Antibody Fv variants against a Bacteroidales DUF3037 protein

The target was a DUF3037 domain-containing protein from Bacteroidales.

Target sequence: MQGKHLYEYAVIRLVPKVEREEFFNVGVILFSKKANFIKSVCLVNEEKLKLYVSEVDRELVFAHLDVFNKICSGSKDGGPIAQLDVPERFRWLTAVRSSCIQTSRPHAGFSDDLDRTLERLFKELVL

Starting Fv, numbered sequentially along each chain: VH: QVQLVQSGAEVKKPGASVKVSCKASGYTFTDYLMHWVRQAPGQGLEWMGYIRPKNGNTKYNEKFRGKATMTSDTSASTAYMELSSLRSDDTAVYYCARNTLLGISMGYWGQGTTVTVSS VL: DIVMTQSPSTLSASVGDRVTITCKASQDIFIFRAWYQQKPGKAPKLLISDGGSLQSGVPSRFSGSGSGTEFTLTISSLQPDDFATYFCQQGTEFPLTFGQGTKLEIK

Predicted structure:
Amino acid sequence: MQGKHLYEYAVIRLVPKVEREEFFNVGVILFSKKANFIKSVCLVNEEKLKLYVSEVDRELVFAHLDVFNKICSGSKDGGPIAQLDVPERFRWLTAVRSSCIQTSRPHAGFSDDLDRTLERLFKELVL
Amino acid sequence: QVQLVQSGAEVKKPGASVKVSCKASGYTFTDYLMHWVRQAPGQGLEWMGYIRPKNGNTKYNEKFRGKATMTSDTSASTAYMELSSLRSDDTAVYYCARNTLLGISMGYWGQGTTVTVSS
Amino acid sequence: DIVMTQSPSTLSASVGDRVTITCKASQDIFIFRAWYQQKPGKAPKLLISDGGSLQSGVPSRFSGSGSGTEFTLTISSLQPDDFATYFCQQGTEFPLTFGQGTKLEIK
């Protein structure tokens, strides 16, 4: 494992109605403690979203996703959670909760290029 | 077991200073934030700010900037809050509180320190 | 600052009752709310954390719901130990702010 970083990733999910336990993938978040790395990439498939417009407000979805990404990046306008350290933000973002934006549980791997790994996972799991 | 033990009650005159301590045990002190919360007699809760002991960074509620100074001693696992230029309306119970594992909300609280300011 | 307004200010109820306390935020706080219980002379106790999760060791009769600007704390079957003052808190922006409190009294 020379020159490789341990990472964890999770799939970001849109959950139109929690009670139905249905979702579709809208992004990937990737974290590496030793590299002090956290980054997300998101894309909402609008055609899939249209199938659920009677169950979820589109503007609400994008507002929640925007907050998720601000916390991920540690933005100054991302609120108190966004001011936590990188590991704390990742654990918060991937914790189980009742929200229209959720994640899978984290999955571990090794990478020598975290950005490229994130791009590959995004292509494979979201696109 | 997480414990936060605060220093004892204080009676002060207007214009004095007071320094409240909060000794933490049962966890890694530098891994969490330490909040300070005020409760005046018969009143609700007021967030004053926090310190991150890992690096000494603070966040103040602007209402208390210049009144309160938050510090920590990582070798003693102790957080401090100093109130300066005390007035009678600074009379309150002051709590230290540690954030939860998964958030910013206050999961563990000290017993409180009553500060009474009277002539 | 985000203003958190609780209703009712005082609630009288009997053991076994279902009670609901409402907290309204002056702006959208998404899911970033917490609920605390405080008994006289004691420190507050966290019931529901700022993502809406029930804190470990808190009885399952307590539940929280809501998002956006309106949030509720529900006690499904009131017990003698539940007579206390309850505070909501927002975690969406600094300064962190609490509701004014709801005193739950025995009828």
């Amino acid at each position: 494992m020379q020159g490789k970083h341990l990472y964890e990733y999770a799939v970001i999910r849109l959950v139109p109605k929690v009670e139905r336990e249905e979702f579709f993938n809208v992004g990937v978040i990737l974290f590496s403690k030793k590299a002090n790395f956290i980054k997300s990439v998101c894309l909402v498939n609008e055609e899939k979203l249209k199938l659920y417009v009677s169950e979820v407000d589109r503007e609400l979805v994008f507002a929640h996703l925007d907050v998720f990404n601000k916390i991920c990046s540690g933005s100054k306008d991302g609120g108190p959670i966004a001011q936590l350290d990188v590991p704390e933000r990742f654990r918060w973002l991937t914790a189980v909760r009742s929200s229209c934006i959720q994640t899978s549980r984290p999955h571990a791997g090794f990478s020598d290029d975290l950005d490229r790994t994130l791009e590959r996972l995004f292509k494979e799991l979201v696109l | 077991q997480v414990q936060l033990v605060q220093s004892g009650a204080e009676v002060k005159k207007p214009g004095a200073s007071v320094k409240v301590s909060c000794k933490a045990s049962g966890y890694t002190f530098t891994d969490y934030l330490m909040h300070w919360v005020r409760q005046a007699p018969g009143q609700g809760l007021e967030w004053m700010g926090y310190i991150r002991p890992k690096n000494g960074n603070t966040k103040y509620n602007e209402k208390f900037r210049g009144k309160a100074t938050m510090t920590s001693d990582t070798s003693a696992s102790t957080a401090y809050m100093e109130l300066s230029s005390l007035r009678s309306d600074d009379t309150a119970v002051y709590y230290c509180a540690r954030n939860t594992l998964l958030g910013i909300s206050m999961g563990y609280w000290g017993q409180g320190t009553t500060v009474t300011v009277s002539s | 600052d985000i203003v958190m307004t609780q209703s009712p200010s005082t609630l009288s109820a009997s053991v076994g009752d279902r009670v609901t306390i409402t907290c309204k935020a002056s702006q959208d706080i998404f899911i970033f709310r917490a609920w605390y219980q405080q008994k006289p002379g004691k420190a507050p106790k966290l019931l529901i954390s700022d993502g809406g999760s029930l804190q470990s060791g808190v009885p399952s009769r307590f539940s929280g719901s809501g998002s956006g600007t309106e949030f509720t704390l529900t006690i499904s079957s009131l017990q003698p130990d539940d007579f206390a003052t309850y505070f909501c808190q927002q975690g969406t922006e600094f300064p962190l702010t609490f509701g004014q409190g709801t005193k739950l009294e025995i009828k």

Every structure and every change in binding described here came from computer prediction, and nothing was measured at the bench.

Round 1. The first replacement was heavy-chain D31→R, in CDR-H1, where the aspartate only grazed target E88. D31→R was worth a look, because it severely impaired predicted binding. The variant could not be placed on the target with confidence. An arginine near a glutamate might have seemed attractive, and the faint original contact did not explain the loss.

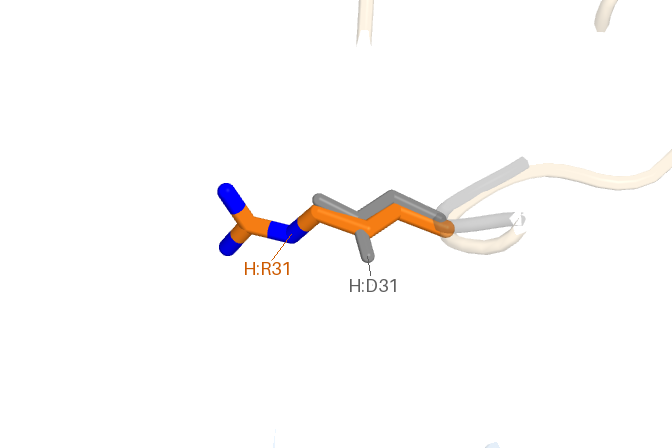
Heavy-chain D31→R laid onto the parent's pose, with the old side chain gray and the new one orange; target residues, blue in the close-ups, are too distant to be drawn here. Each close-up shows one of several predicted models, with close polar atoms joined by dashes; the description keeps to bonds found in a majority of the models.

Round 2. Heavy-chain L102→S changed a CDR-H3 leucine that rested against target R91 and A95. What happened to predicted binding was that it stayed about where it was, and the parent was retained. The serine still met R91 but no longer reached A95, which suggested that the leucine's extra hydrophobic bulk contributed little.

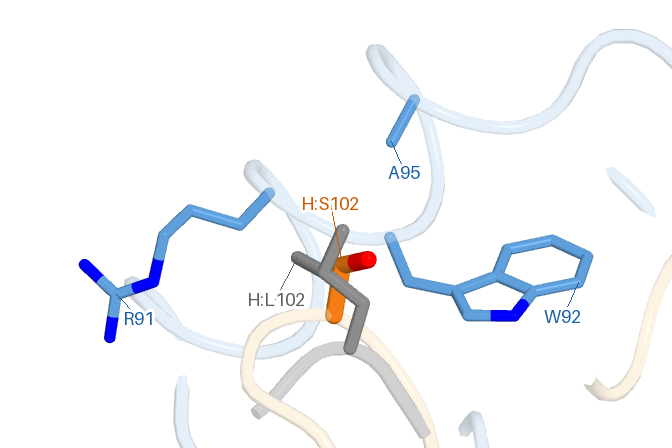
Heavy-chain L102→S, with target R91, W92 and A95.

Round 3. Light-chain F32→R replaced a CDR-L1 phenylalanine nestled among target V67, I71, I81 and W92. For this variant, the computed affinity declined steeply. No reliable bound arrangement emerged, probably because a charged side chain was a poor match for so hydrophobic a patch.

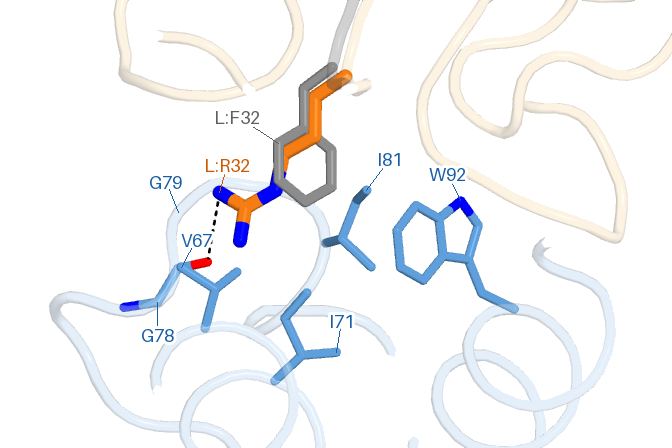
Light-chain F32→R, with target V67, I71, G78, G79, I81 and W92.

Round 4. Heavy-chain L101→Y altered a CDR-H3 leucine that had no consistent contact with the target. The Y101 form was predicted to grip the target much more tightly, and it became the parent. The tyrosine lay against target R91 and made a backbone hydrogen bond to it. Elsewhere, heavy-chain L33 now met target L84, and heavy-chain L102 met target W92. A flat aromatic ring is a good partner for arginine's long side chain, and this one may also have settled the surrounding loops against the target.

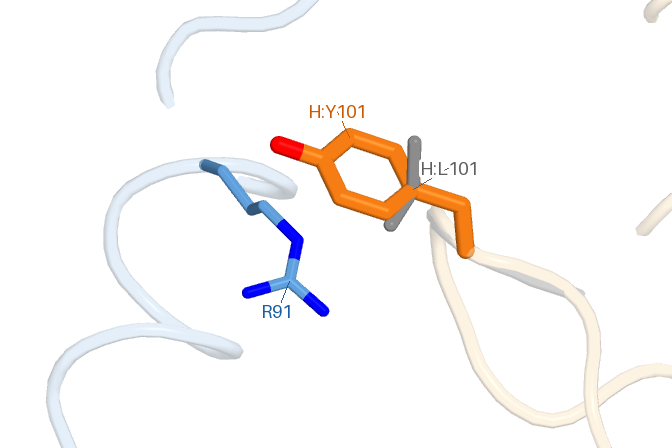
Heavy-chain L101→Y, with target R91.

Round 5. Light-chain F30→T exchanged a CDR-L1 phenylalanine that lay across target A63, H64 and V67. The replacement deserved a look, because it greatly weakened modelled binding relative to the new parent. The prediction offered no trustworthy placement for the Fv. Threonine, being short, polar and branched close to the backbone, presumably could not cover the surface that the ring had covered.

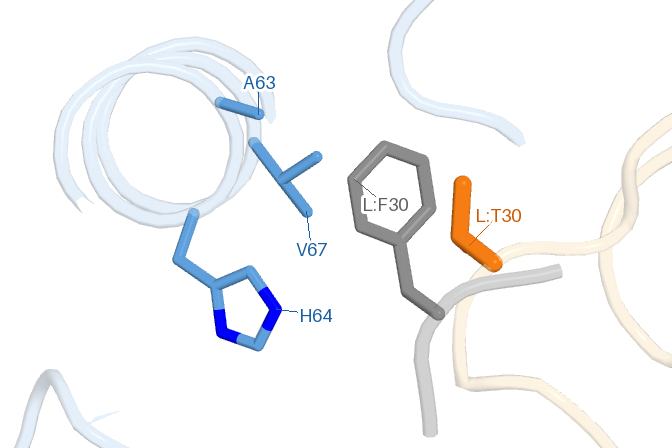
Light-chain F30→T, with target A63, H64 and V67.

Round 6. Light-chain D50→M changed a CDR-L2 aspartate that brushed target I81 and W92. What happened to computed binding was that it went sharply down. The Fv sat differently on the target, and the methionine found no lasting contact. Although those target neighbours were hydrophobic, the position may have needed a short or charged side chain; the aspartate's light contacts left the cause unclear.

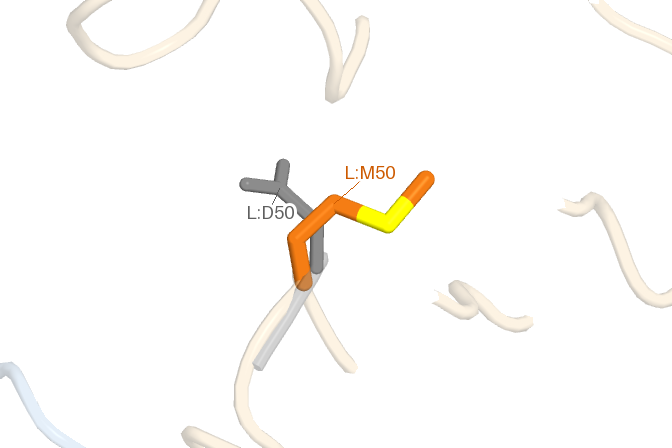
Light-chain D50→M, with the parent laid onto the variant's pose and no target residue near enough to be drawn.

Round 7. Heavy-chain G103→S added a side chain to a CDR-H3 glycine that lightly touched target I81, L84 and W92. For the S103 variant, the expected affinity fell a long way. The complex could not be modelled with confidence. There may have been no room for even a small side chain, or the loop may have relied on a backbone shape that glycine adopts most easily.

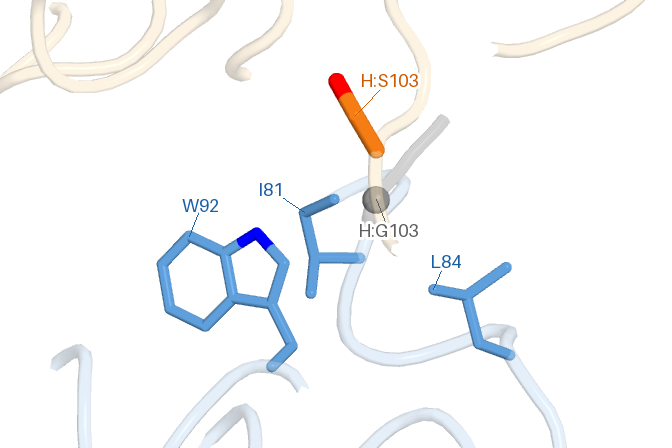
Heavy-chain G103→S, with target I81, L84 and W92.

Round 8. Light-chain T92→S removed a methyl group from a CDR-L3 threonine that skimmed target G79 and P80. The S92 form was predicted to hold the target more tightly, and it became the parent, carrying heavy-chain Y101 with it. The serine touched the same residues just as faintly, so the contacts did not account for the gain. Losing the branch may have let the loop sit more comfortably.

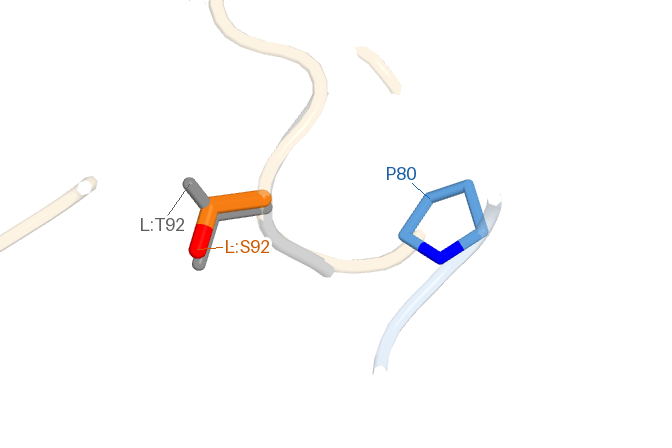
Light-chain T92→S, with target P80.

Round 9. Heavy-chain Y101→G/G103→T changed two CDR-H3 positions together. The tyrosine had leaned on target R91 and formed a backbone hydrogen bond to it, while the glycine had grazed target I81, L84 and W92. The pair merited a look, because it badly impaired predicted binding. The Fv adopted another pose, in which heavy-chain G101 had no stable partner and T103 only brushed target A63 and V67. Losing the ring, crowding position 103, or both could have been responsible, and this round could not separate them.

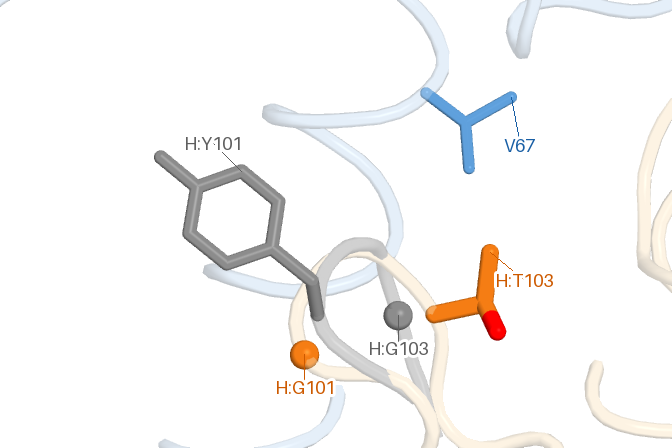
Heavy-chain Y101→G/G103→T, with target V67 and the parent laid onto the variant's pose.

Round 10. Heavy-chain Y101→G then came alone, replacing the tyrosine that lay against target R91. What happened to modelled binding was that it dropped far below the parent's. The pose again changed, leaving the glycine in faint contact with target D66. This replacement was therefore enough for a large loss by itself. Since both leucine and glycine fared much worse than tyrosine, the ring's fit against R91 probably helped hold the loop in place.

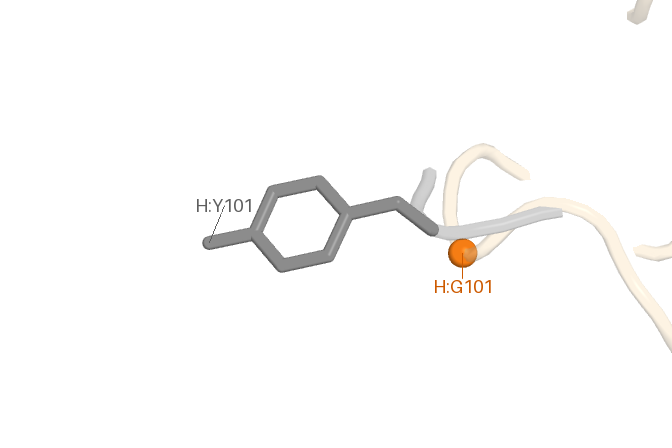
Heavy-chain Y101→G, with the parent laid onto the variant's pose and no target residue near enough to be drawn.

Round 11. Light-chain F30→I put an aliphatic side chain in place of the ring that covered target A63, H64 and V67. For the I30 variant, the predicted affinity declined heavily. Isoleucine kept H64 and V67 but lost A63. Hydrophobicity alone was apparently insufficient: like threonine, isoleucine branches at its beta carbon, and that shape may have fitted poorly here.

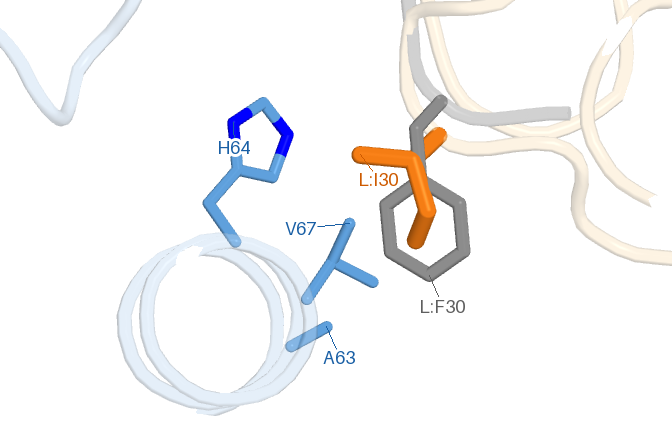
Light-chain F30→I, with target A63, H64 and V67.

Round 12. Light-chain F30→L replaced the same phenylalanine, beside target A63, H64 and V67, with leucine. The L30 form was computed to grip the target about as tightly as the parent, which kept its phenylalanine. Leucine preserved all of those contacts. Taken with threonine and isoleucine, this suggested that the position could do without a ring if the side chain was hydrophobic and branched farther from the backbone.

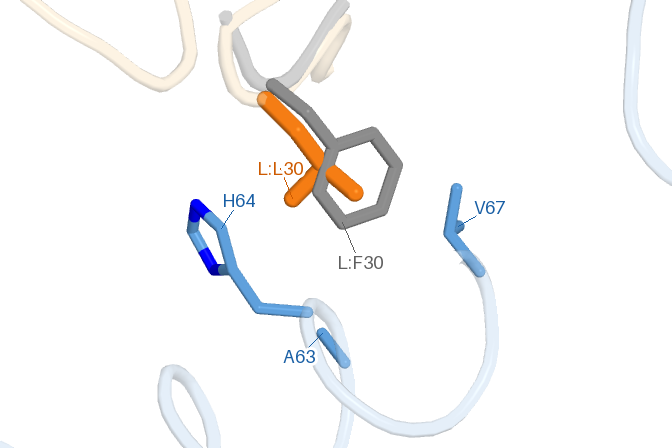
Light-chain F30→L, with target A63, H64 and V67.

Round 13. Light-chain G52→T changed a CDR-L2 glycine that made no regular contact with the target. G52→T was worth a look, because it hardly moved predicted binding, and the parent stayed as it was. The threonine only just reached target S98, so the position seemed to lie at the rim of the interface, with room to spare.

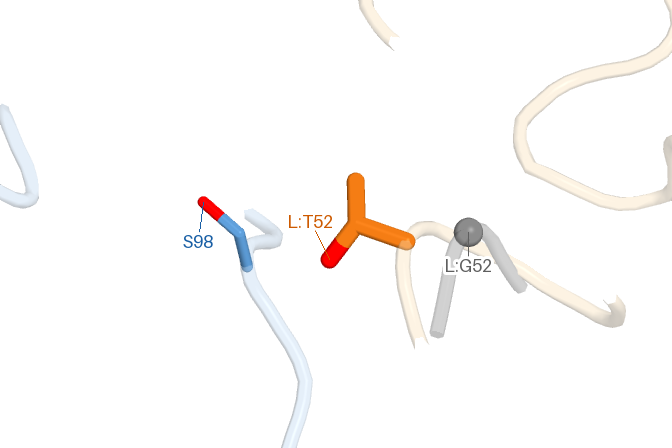
Light-chain G52→T, with target S98.

Round 14. Light-chain G52→T/G91→Y combined that replacement with one at a CDR-L3 glycine that grazed target P80. What happened to predicted binding was that it went up, and both replacements were carried forward. Light-chain Y91 pressed against target I81, while light-chain T52 had no consistent contact, and light-chain D50 gained a salt bridge to target R97. Because G52→T alone had changed little, the gain probably came from the tyrosine covering more hydrophobic surface, although it was never tried without T52.

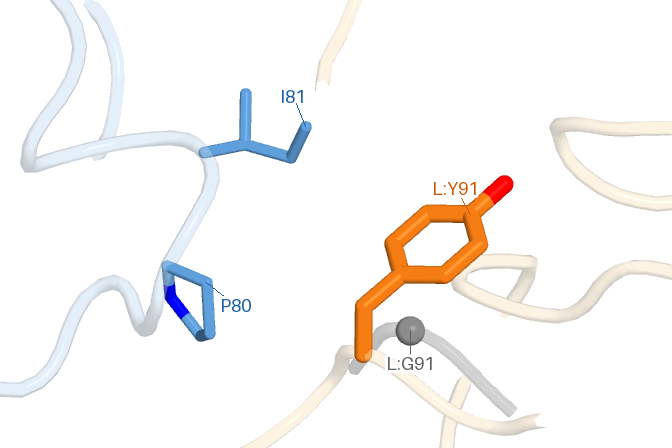
Light-chain G91→Y, with target P80 and I81.

The best design overall was the variant from round 14, which combined heavy-chain L101→Y with light-chain G52→T/G91→Y/T92→S. Its predicted binding was far better than that of the starting Fv, and its interface was modelled with confidence.

Final sequence: VH: QVQLVQSGAEVKKPGASVKVSCKASGYTFTDYLMHWVRQAPGQGLEWMGYIRPKNGNTKYNEKFRGKATMTSDTSASTAYMELSSLRSDDTAVYYCARNTYLGISMGYWGQGTTVTVSS VL: DIVMTQSPSTLSASVGDRVTITCKASQDIFIFRAWYQQKPGKAPKLLISDGTSLQSGVPSRFSGSGSGTEFTLTISSLQPDDFATYFCQQYSEFPLTFGQGTKLEIK

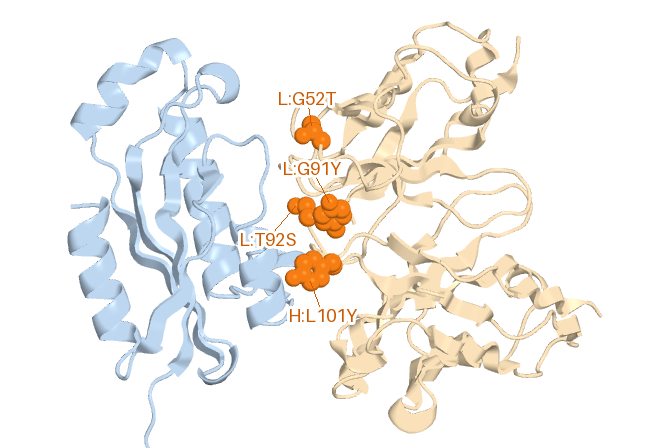
The whole final complex, with the target pale blue, the binder pale orange and the side chains that differ from the start as orange spheres.

What the predictions favored against this target was hydrophobic cover for its V67, I71, P80, I81 and W92, supported by charge pairs. On the light chain, that meant an aromatic F32 in the hydrophobic patch, phenylalanine or leucine at position 30 against target H64 and V67, and Y91 against target I81. Light-chain I31 met target W92, while light-chain F94 and L96 and heavy-chain I104 gathered around target P80, though none of these was varied. Light-chain position 92 did better with serine than with threonine.

On the heavy chain, the predictions favored tyrosine at position 101, against target R91, and glycine at position 103. The charge pairs came from heavy-chain R52 with target D85 and E88 and heavy-chain K54 with D85, both left untested, and from light-chain D50, which in the final model paired with target R97 and hydrogen-bonded to target W92. Heavy-chain position 102 tolerated serine, and light-chain position 52 tolerated threonine.

The predictions argued against arginine at light-chain 32 or heavy-chain 31, beta-branched residues at light-chain 30, methionine in place of light-chain D50, removing the ring at heavy-chain 101, and adding even a small side chain at heavy-chain 103.